# A helical minibinder on the strands of a Kelch-like protein

The binder covers a surface built mostly from β-strands on a Kelch-like protein from Desmophyllum pertusum. Valine, phenylalanine and cysteine side chains make much of this surface nonpolar, while neighbouring loops supply glutamine and arginine.

The target, which may be one domain of the protein: MVTVVRGQIYAIEFNTSTEESTISRYNVELCSWETVLTSHQGCRVESCVVTAGNHLYVFGGKPPQASEYVAKAERFDTLENKWEEIADMQQARGCACGVATQGKIFVARGRKENIFLPQTCEMYNVSTNDGNLLEA

The starting design, a 71-residue minibinder: SLKSMIKEMMKAMLEEIDSMSDLKDNPDVKEAYKYIKKAKKNDDEDDDKTLDKLMSHAKKLQRTKQIKELQ

The binder's helix 1 runs from target Leu134 past Phe106 to Gln102. Its helix 3 runs from target Gln119 and Arg109 across Val99 to Val4. Each variant applies one or two swaps to the best design so far and is compared with it. All structures and binding outcomes here are computer predictions, not measurements.

## Helix 3 and the polar contacts

The first variant changes binder Asp52 to Trp and Lys65 to Tyr. Asp52 forms a salt bridge with target Arg109, while Lys65 only grazes target Ala100. The pair is predicted to impair binding, and the binder can no longer be placed reliably. Tryptophan cannot replace the negative charge facing the arginine, which is a plausible cost, though the tyrosine may also contribute.

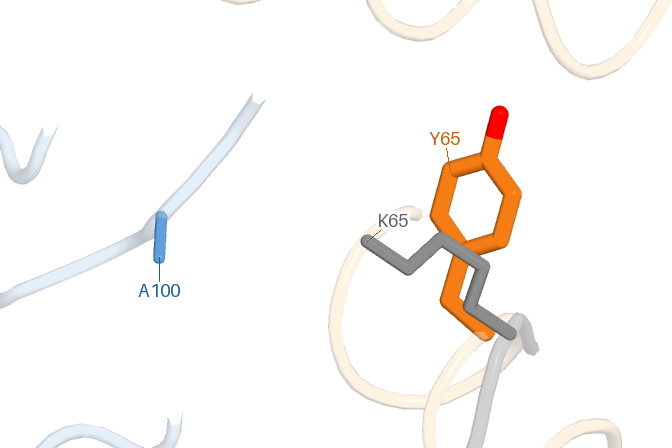
Binder Lys65 to Tyr beside target Ala100, laid onto the earlier design's pose, with the old side chain gray, the new one orange and the target blue. Only one of the repeated predictions is pictured each time, with dashes for its possible hydrogen bonds; some don't hold up in repeat predictions, and the text doesn't count them.

Next come binder Met55 to Leu and Gln62 to Tyr. Met55 rests against target Cys97, Val99 and Ala108, and Gln62 touches target Val99 and hydrogen-bonds to the backbone of Ala100. This variant ranks worse, with no dependable bound structure. Branched leucine may fit less well than flexible methionine, or tyrosine may be unable to reproduce the amide's hydrogen bond.

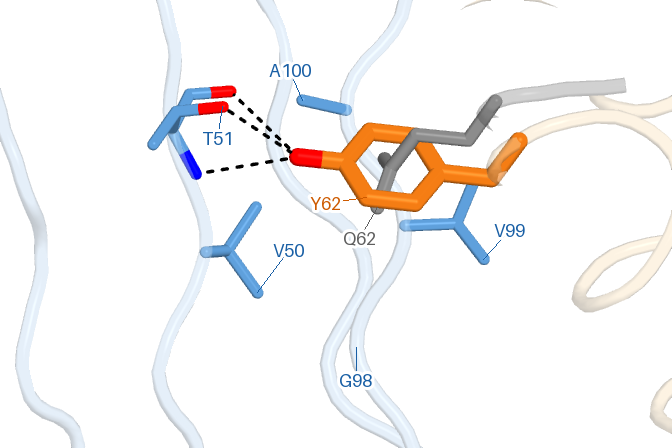
Binder Gln62 to Tyr, with target Val50, Thr51, Gly98, Val99 and Ala100.

Binder Leu51 to Ala trims a side chain that leans on target Arg109. Predicted binding is about the same, so the starting design is retained. Alanine hardly reaches the arginine, and binder Leu2 loses touch with target Leu134 and Glu135. These contacts apparently add little in this design.

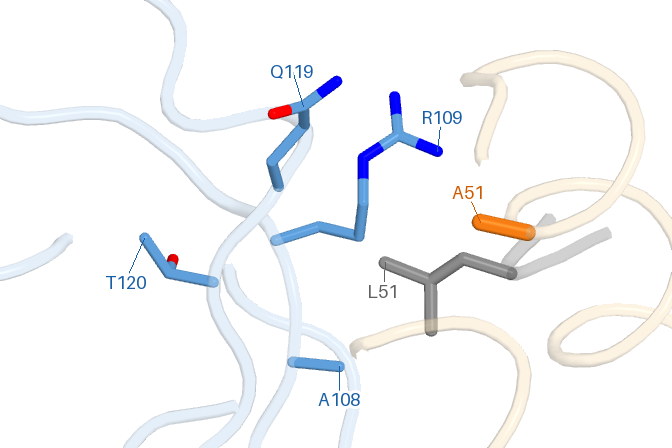
Binder Leu51 to Ala, with target Ala108, Arg109, Gln119 and Thr120.

Binder Glu16 to Arg and Gln62 to Lys put a positive charge on each contacting helix. Glu16 hydrogen-bonds to target Thr101 and the backbone of Gln102, as Gln62 does to the backbone of target Ala100. The calculation disfavors the combination and leaves its placement uncertain. Arginine and lysine side chains donate hydrogen bonds but do not accept them, so they may be poor substitutes at these sites.

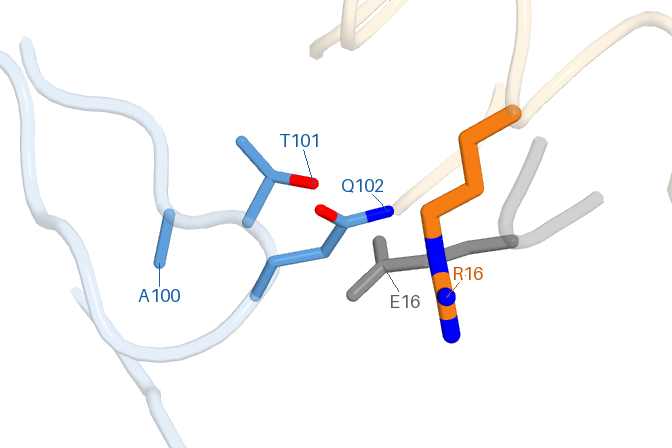
Binder Glu16 to Arg, laid onto the earlier design's pose, with target Ala100, Thr101 and Gln102.

Near the end of helix 3, binder Glu69 to Ile replaces a residue lying against target Val4. Although isoleucine seems a natural partner for valine, the swap underperforms in silico and yields no trustworthy pose. Perhaps this position needs a polar tip, or the helix accommodates a β-branched side chain poorly.

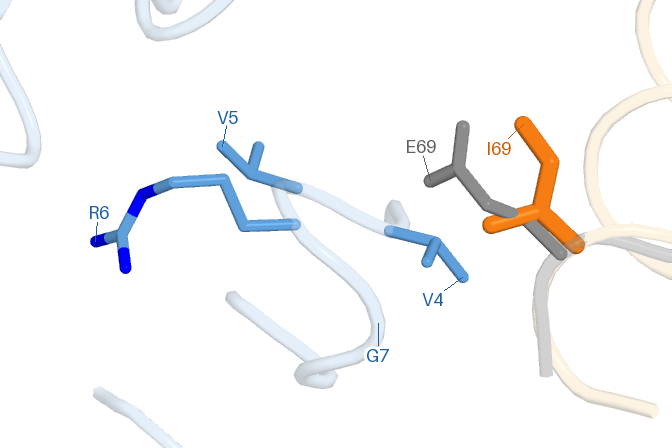
Binder Glu69 to Ile, with target Val4, Val5, Arg6 and Gly7.

## The central strands and their flanks

On helix 1, binder Met9 to Phe is paired with Ala12 to Leu. Met9 sits on target Val99 and Phe106, while Ala12 touches target Gln102 and hydrogen-bonds to it through its own backbone. The pair is predicted to improve binding and becomes the best design so far.

Phe9 keeps methionine's partners and also reaches target Ala100, Thr101, Lys104, Ile105 and Met123, whereas Leu12 retains alanine's contacts. A broad aromatic ring probably covers the strands more fully, but the gain cannot be assigned to either swap alone.

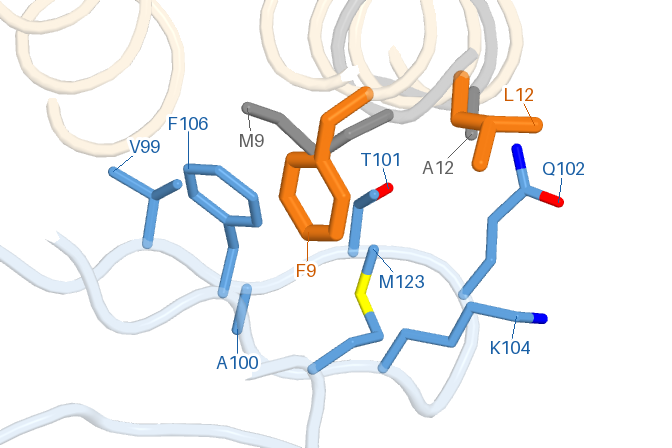
Binder Met9 to Phe and Ala12 to Leu, with target residues including Val99, Gln102, Phe106 and Met123.

With those swaps carried forward, binder Glu69 to Gln revisits the contact with target Val4. The calculation is essentially indifferent, and glutamate stays. Glutamine still lies against the valine. Set beside the isoleucine result, this suggests that shape or polarity matters more here than negative charge.

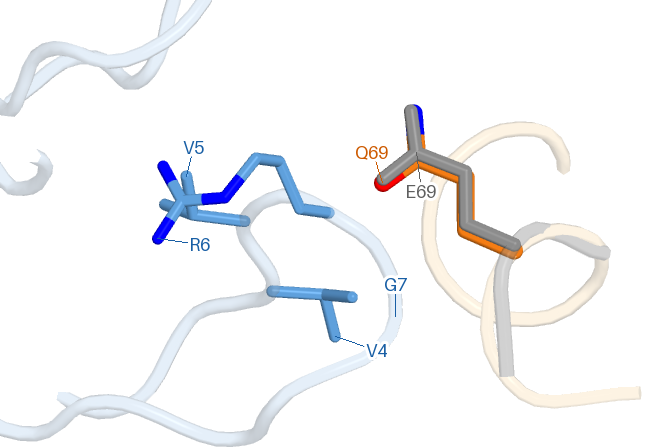
Binder Glu69 to Gln, with target Val4, Val5, Arg6 and Gly7.

Binder Met13 to Gln and Ala58 to Ile both alter residues touching target Val99, with Met13 also meeting target Thr101. The variant ranks far worse, and its bound arrangement is unresolved. Glutamine may bring an unsatisfied polar group into a nonpolar contact, while isoleucine may crowd a space that suits alanine.

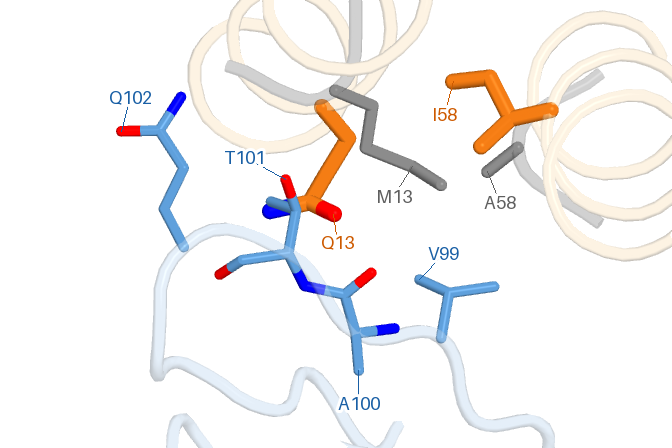
Binder Met13 to Gln and Ala58 to Ile, laid onto the earlier design's pose, with target Val99 through Gln102.

Another variant combines binder Phe9 to Thr with Leu51 to Lys. The ring spreads over the target patch around Val99 and Phe106, and the leucine meets target Arg109. This is computed to be strongly unfavorable, with no reliable structure to inspect. Threonine probably leaves much of the patch uncovered, and lysine could be repelled by the arginine.

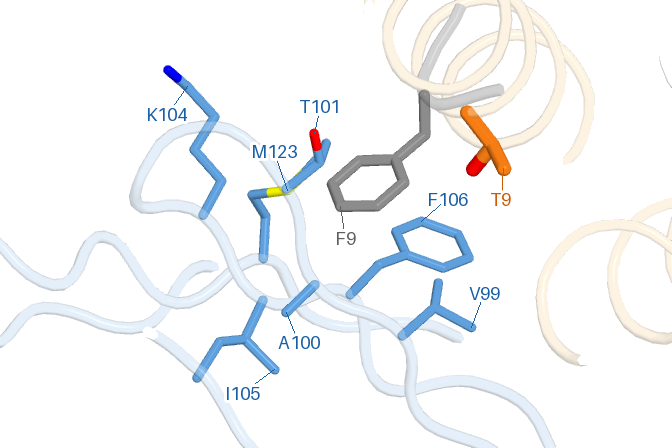
Binder Phe9 to Thr, laid onto the earlier design's pose, with target residues including Val99, Thr101 and Phe106.

Binder Leu12 to Ala restores the original residue beside target Gln102. It comes with binder Lys65 to Ile, replacing a lysine that now hydrogen-bonds to the backbone of target Ala100. Together they underperform in silico, and the binder's position becomes doubtful. Reduced coverage at position 12 or the loss of lysine's hydrogen bond could each be responsible.

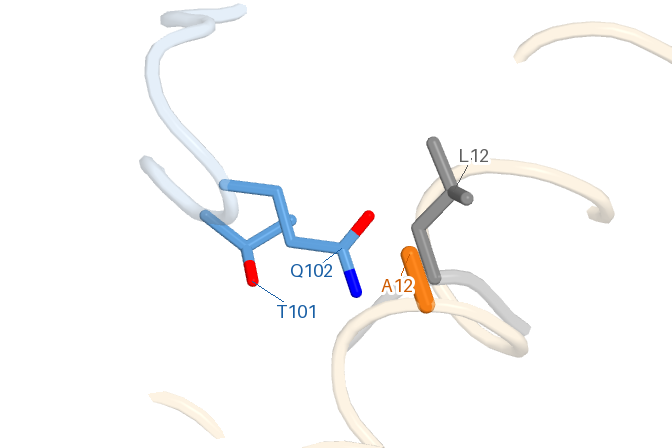
Binder Leu12 to Ala, with target Thr101 and Gln102.

Binder Phe9 to Leu and Leu51 to Arg return to the ring over target Val99 and Phe106 and the leucine beside target Arg109. The calculation strongly disfavors them and settles on no convincing pose. Leucine is nonpolar but may lack the ring's reach. However, this variant again brings a positive charge toward target Arg109, so lost packing and repulsion remain entangled.

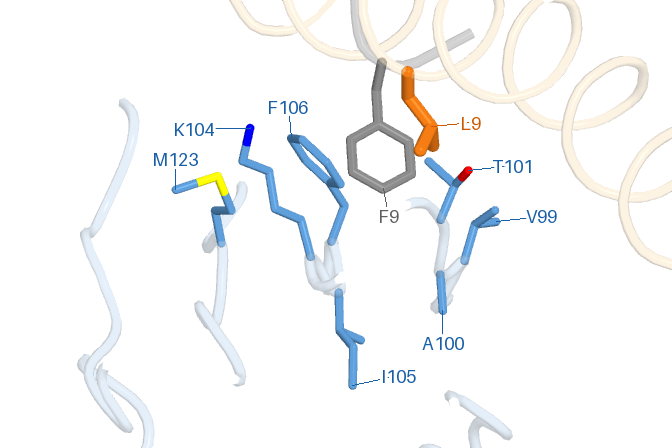
Binder Phe9 to Leu, with target residues including Val99, Lys104, Phe106 and Met123.

## Around the two ends of helix 3

In the loop before helix 3, binder Asp46 to Gln changes a residue that just brushes target Gln119 and Ala136. The variant ranks about level and is not carried forward. Glutamine finds no lasting partner on the target, consistent with a position that contributes little directly.

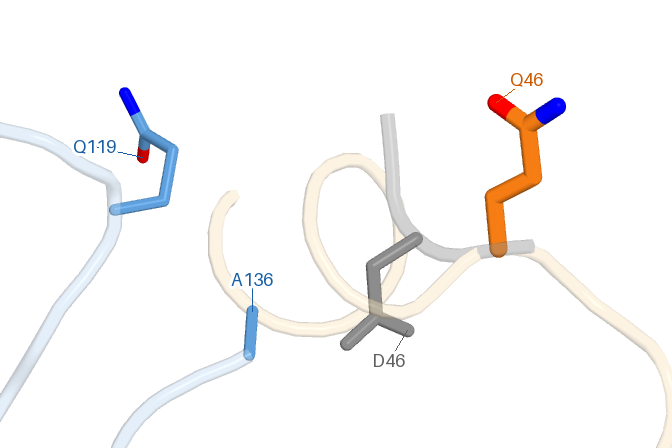
Binder Asp46 to Gln, with target Gln119 and Ala136.

Toward the helix's other end, binder Gln66 to Met replaces a side chain that hydrogen-bonds to target Thr3 and touches Val4. The swap is predicted to improve binding greatly, giving a new best design so far.

Methionine gives up the hydrogen bond, keeps target Val4 and adds Thr51. Among shifts elsewhere, binder Leu12 gains target Lys104 and Phe106, and binder Glu15 reaches target Gln102. A flexible nonpolar chain probably suits this spot better than an amide, whose hydrogen bond must compete with water.

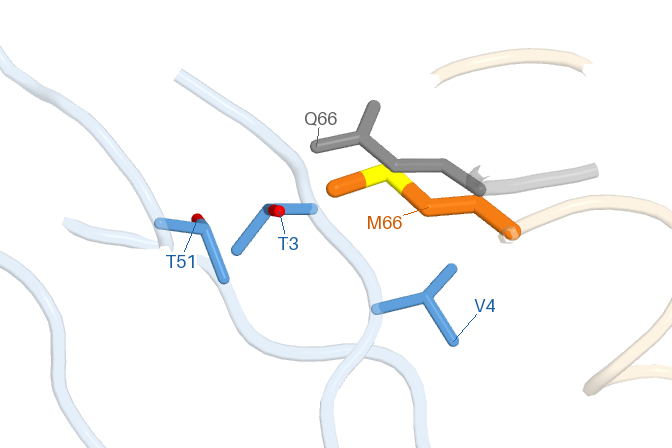
Binder Gln66 to Met, with target Thr3, Val4 and Thr51.

With Met66 in place, binder Asp44 to Lys reverses the charge of a loop residue that has no persistent target contact. It ranks far worse. Lysine also stays clear of the target, while helix 1 contacts rearrange, with binder Met5 and Leu12 both losing target Phe106. Local contacts do not explain the result, though an effect on loop shape or overall charge is possible.

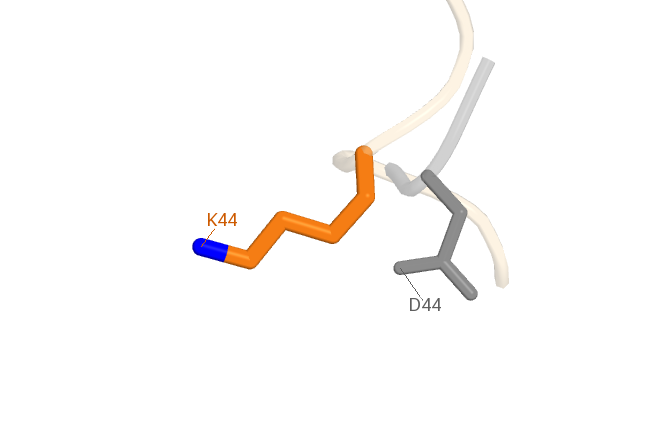
Binder Asp44 to Lys, with no target residue close enough to be drawn.

## The surface around target Phe106 and Val99

Binder Met5 to Val shortens a side chain that now spans target Phe106, Cys121, Met123 and Leu134. The swap is computed to be unfavorable. Of those partners, valine keeps only Leu134, and farther away binder Gln62 and Met66 lose target Thr51. Methionine's length seems to be what lets this position reach across the nonpolar patch.

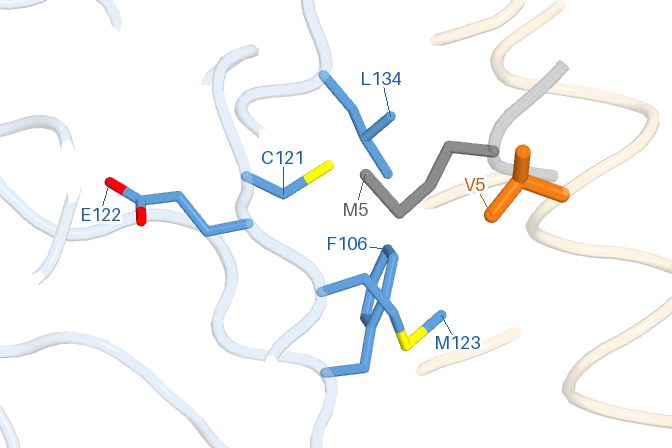
Binder Met5 to Val, with target Phe106, Cys121, Glu122, Met123 and Leu134.

Binder Phe9 to Val is then combined with Met13 to Glu. At this stage Phe9 covers target Val99, Thr101 and Phe106, while Met13 only skims target Thr101. The variant underperforms badly in silico. Val9 loses target Val99 and picks up Gln102, to which binder Glu13 also hydrogen-bonds, and binder Leu12 loses target Lys104 and Phe106. The new polar contact apparently cannot offset the reduced packing.

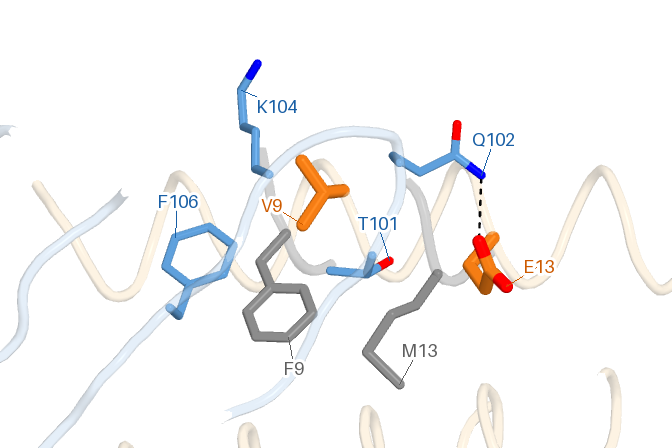
Binder Phe9 to Val and Met13 to Glu, with the old binder laid onto the new pose beside target Thr101, Gln102, Lys104 and Phe106.

Binder Leu12 to Tyr and Ala58 to Tyr add a ring to each contacting helix. Leu12 lies against target Gln102, Lys104 and Phe106, and Ala58 against target Val99. The pair is predicted to impair binding severely.

Both tyrosines keep the old partners and add hydrogen bonds, Tyr12 through its backbone to target Thr101 and Tyr58 to the backbone of target Ala100. Yet binder Met5, Asp48 and Leu51 lose packing against target Met123, Gln119 and Cys121, respectively. The extra bulk may lever other parts of the interface out of place.

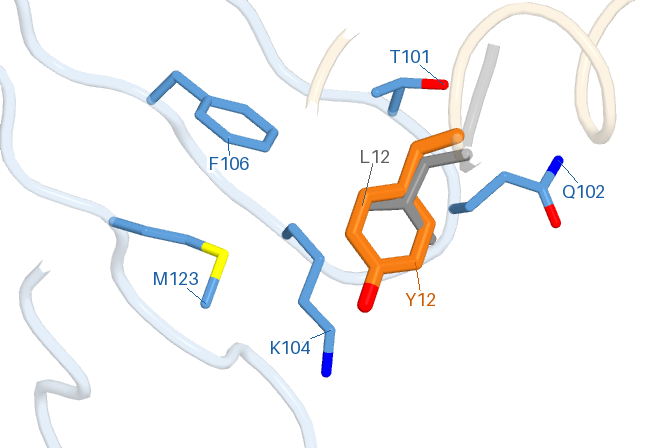
Binder Leu12 to Tyr, with target Thr101, Gln102, Lys104, Phe106 and Met123.

Binder Asp22 to Glu accompanies Ala58 to Gly. Asp22 lies in a loop without a stable target partner, and Ala58 rests on target Val99. The calculation favors this variant, and both swaps are kept.

Glu22 remains unengaged and Gly58 scarcely meets the valine, but binder Leu51 and Met55 gain target Ala108, and the backbone of binder Leu12 hydrogen-bonds to target Thr101. Removing a methyl group may let helix 3 settle closer, despite glycine's usual cost to helix stability. The loop swap could also contribute.

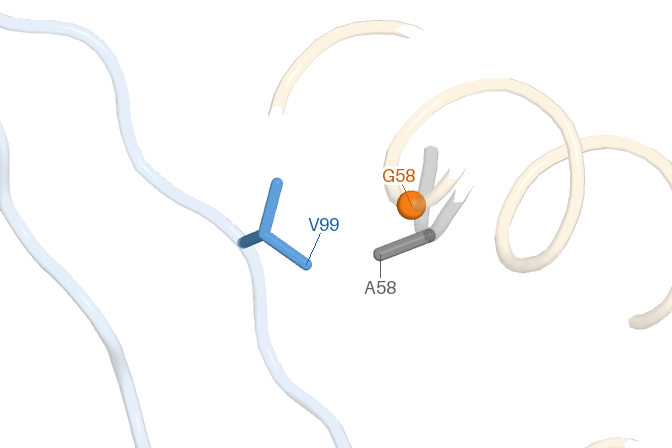
Binder Ala58 to Gly, with target Val99.

## The interface as a whole

That last variant is the best overall and ranks far better than the start. It carries binder Met9 to Phe, Ala12 to Leu, Asp22 to Glu, Ala58 to Gly and Gln66 to Met, and its interface is predicted with confidence.

Its sequence: SLKSMIKEFMKLMLEEIDSMSELKDNPDVKEAYKYIKKAKKNDDEDDDKTLDKLMSHGKKLQRTKMIKELQ

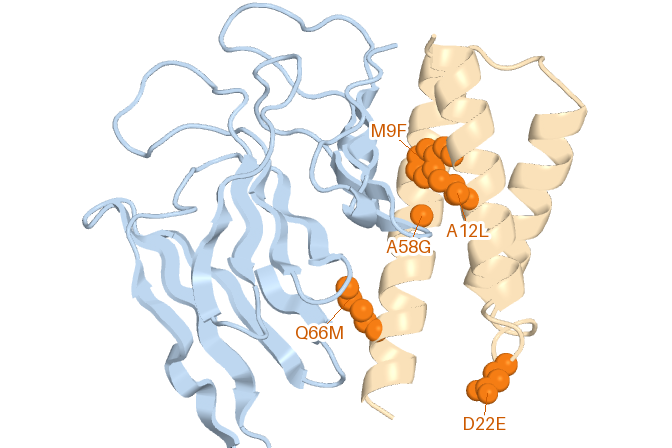
The whole final complex, with the target pale blue, the binder pale orange and the side chains that differ from the start as orange spheres.

The predictions favor nonpolar side chains with enough reach to cover the target's strands. Single swaps support methionine at binder position 66, against target Val4 and Thr51, and at position 5, across target Phe106, Cys121 and Met123. Paired swaps suggest an aromatic ring at binder position 9, leucine at 12 and a very small residue at 58, facing target Val99. Binder Met55 and Leu70 extend this packing, though neither is tested alone.

Around that core, the favored design keeps polar partners matched: binder Glu16 with target Thr101 and Gln102, binder Asp48 with target Gln119, binder Asp52 with target Arg109, and binder Gln62 with the backbone of target Ala100. Binder position 69 accepts glutamate or glutamine.

On the binder, the predictions argue directly against valine at 5, lysine at 44 and isoleucine at 69. Less certainly, because the evidence comes from pairs, they argue against shrinking position 9, making 13 polar, placing positive charge at 51, enlarging 58, or giving up the polar contacts at 16, 52 and 62.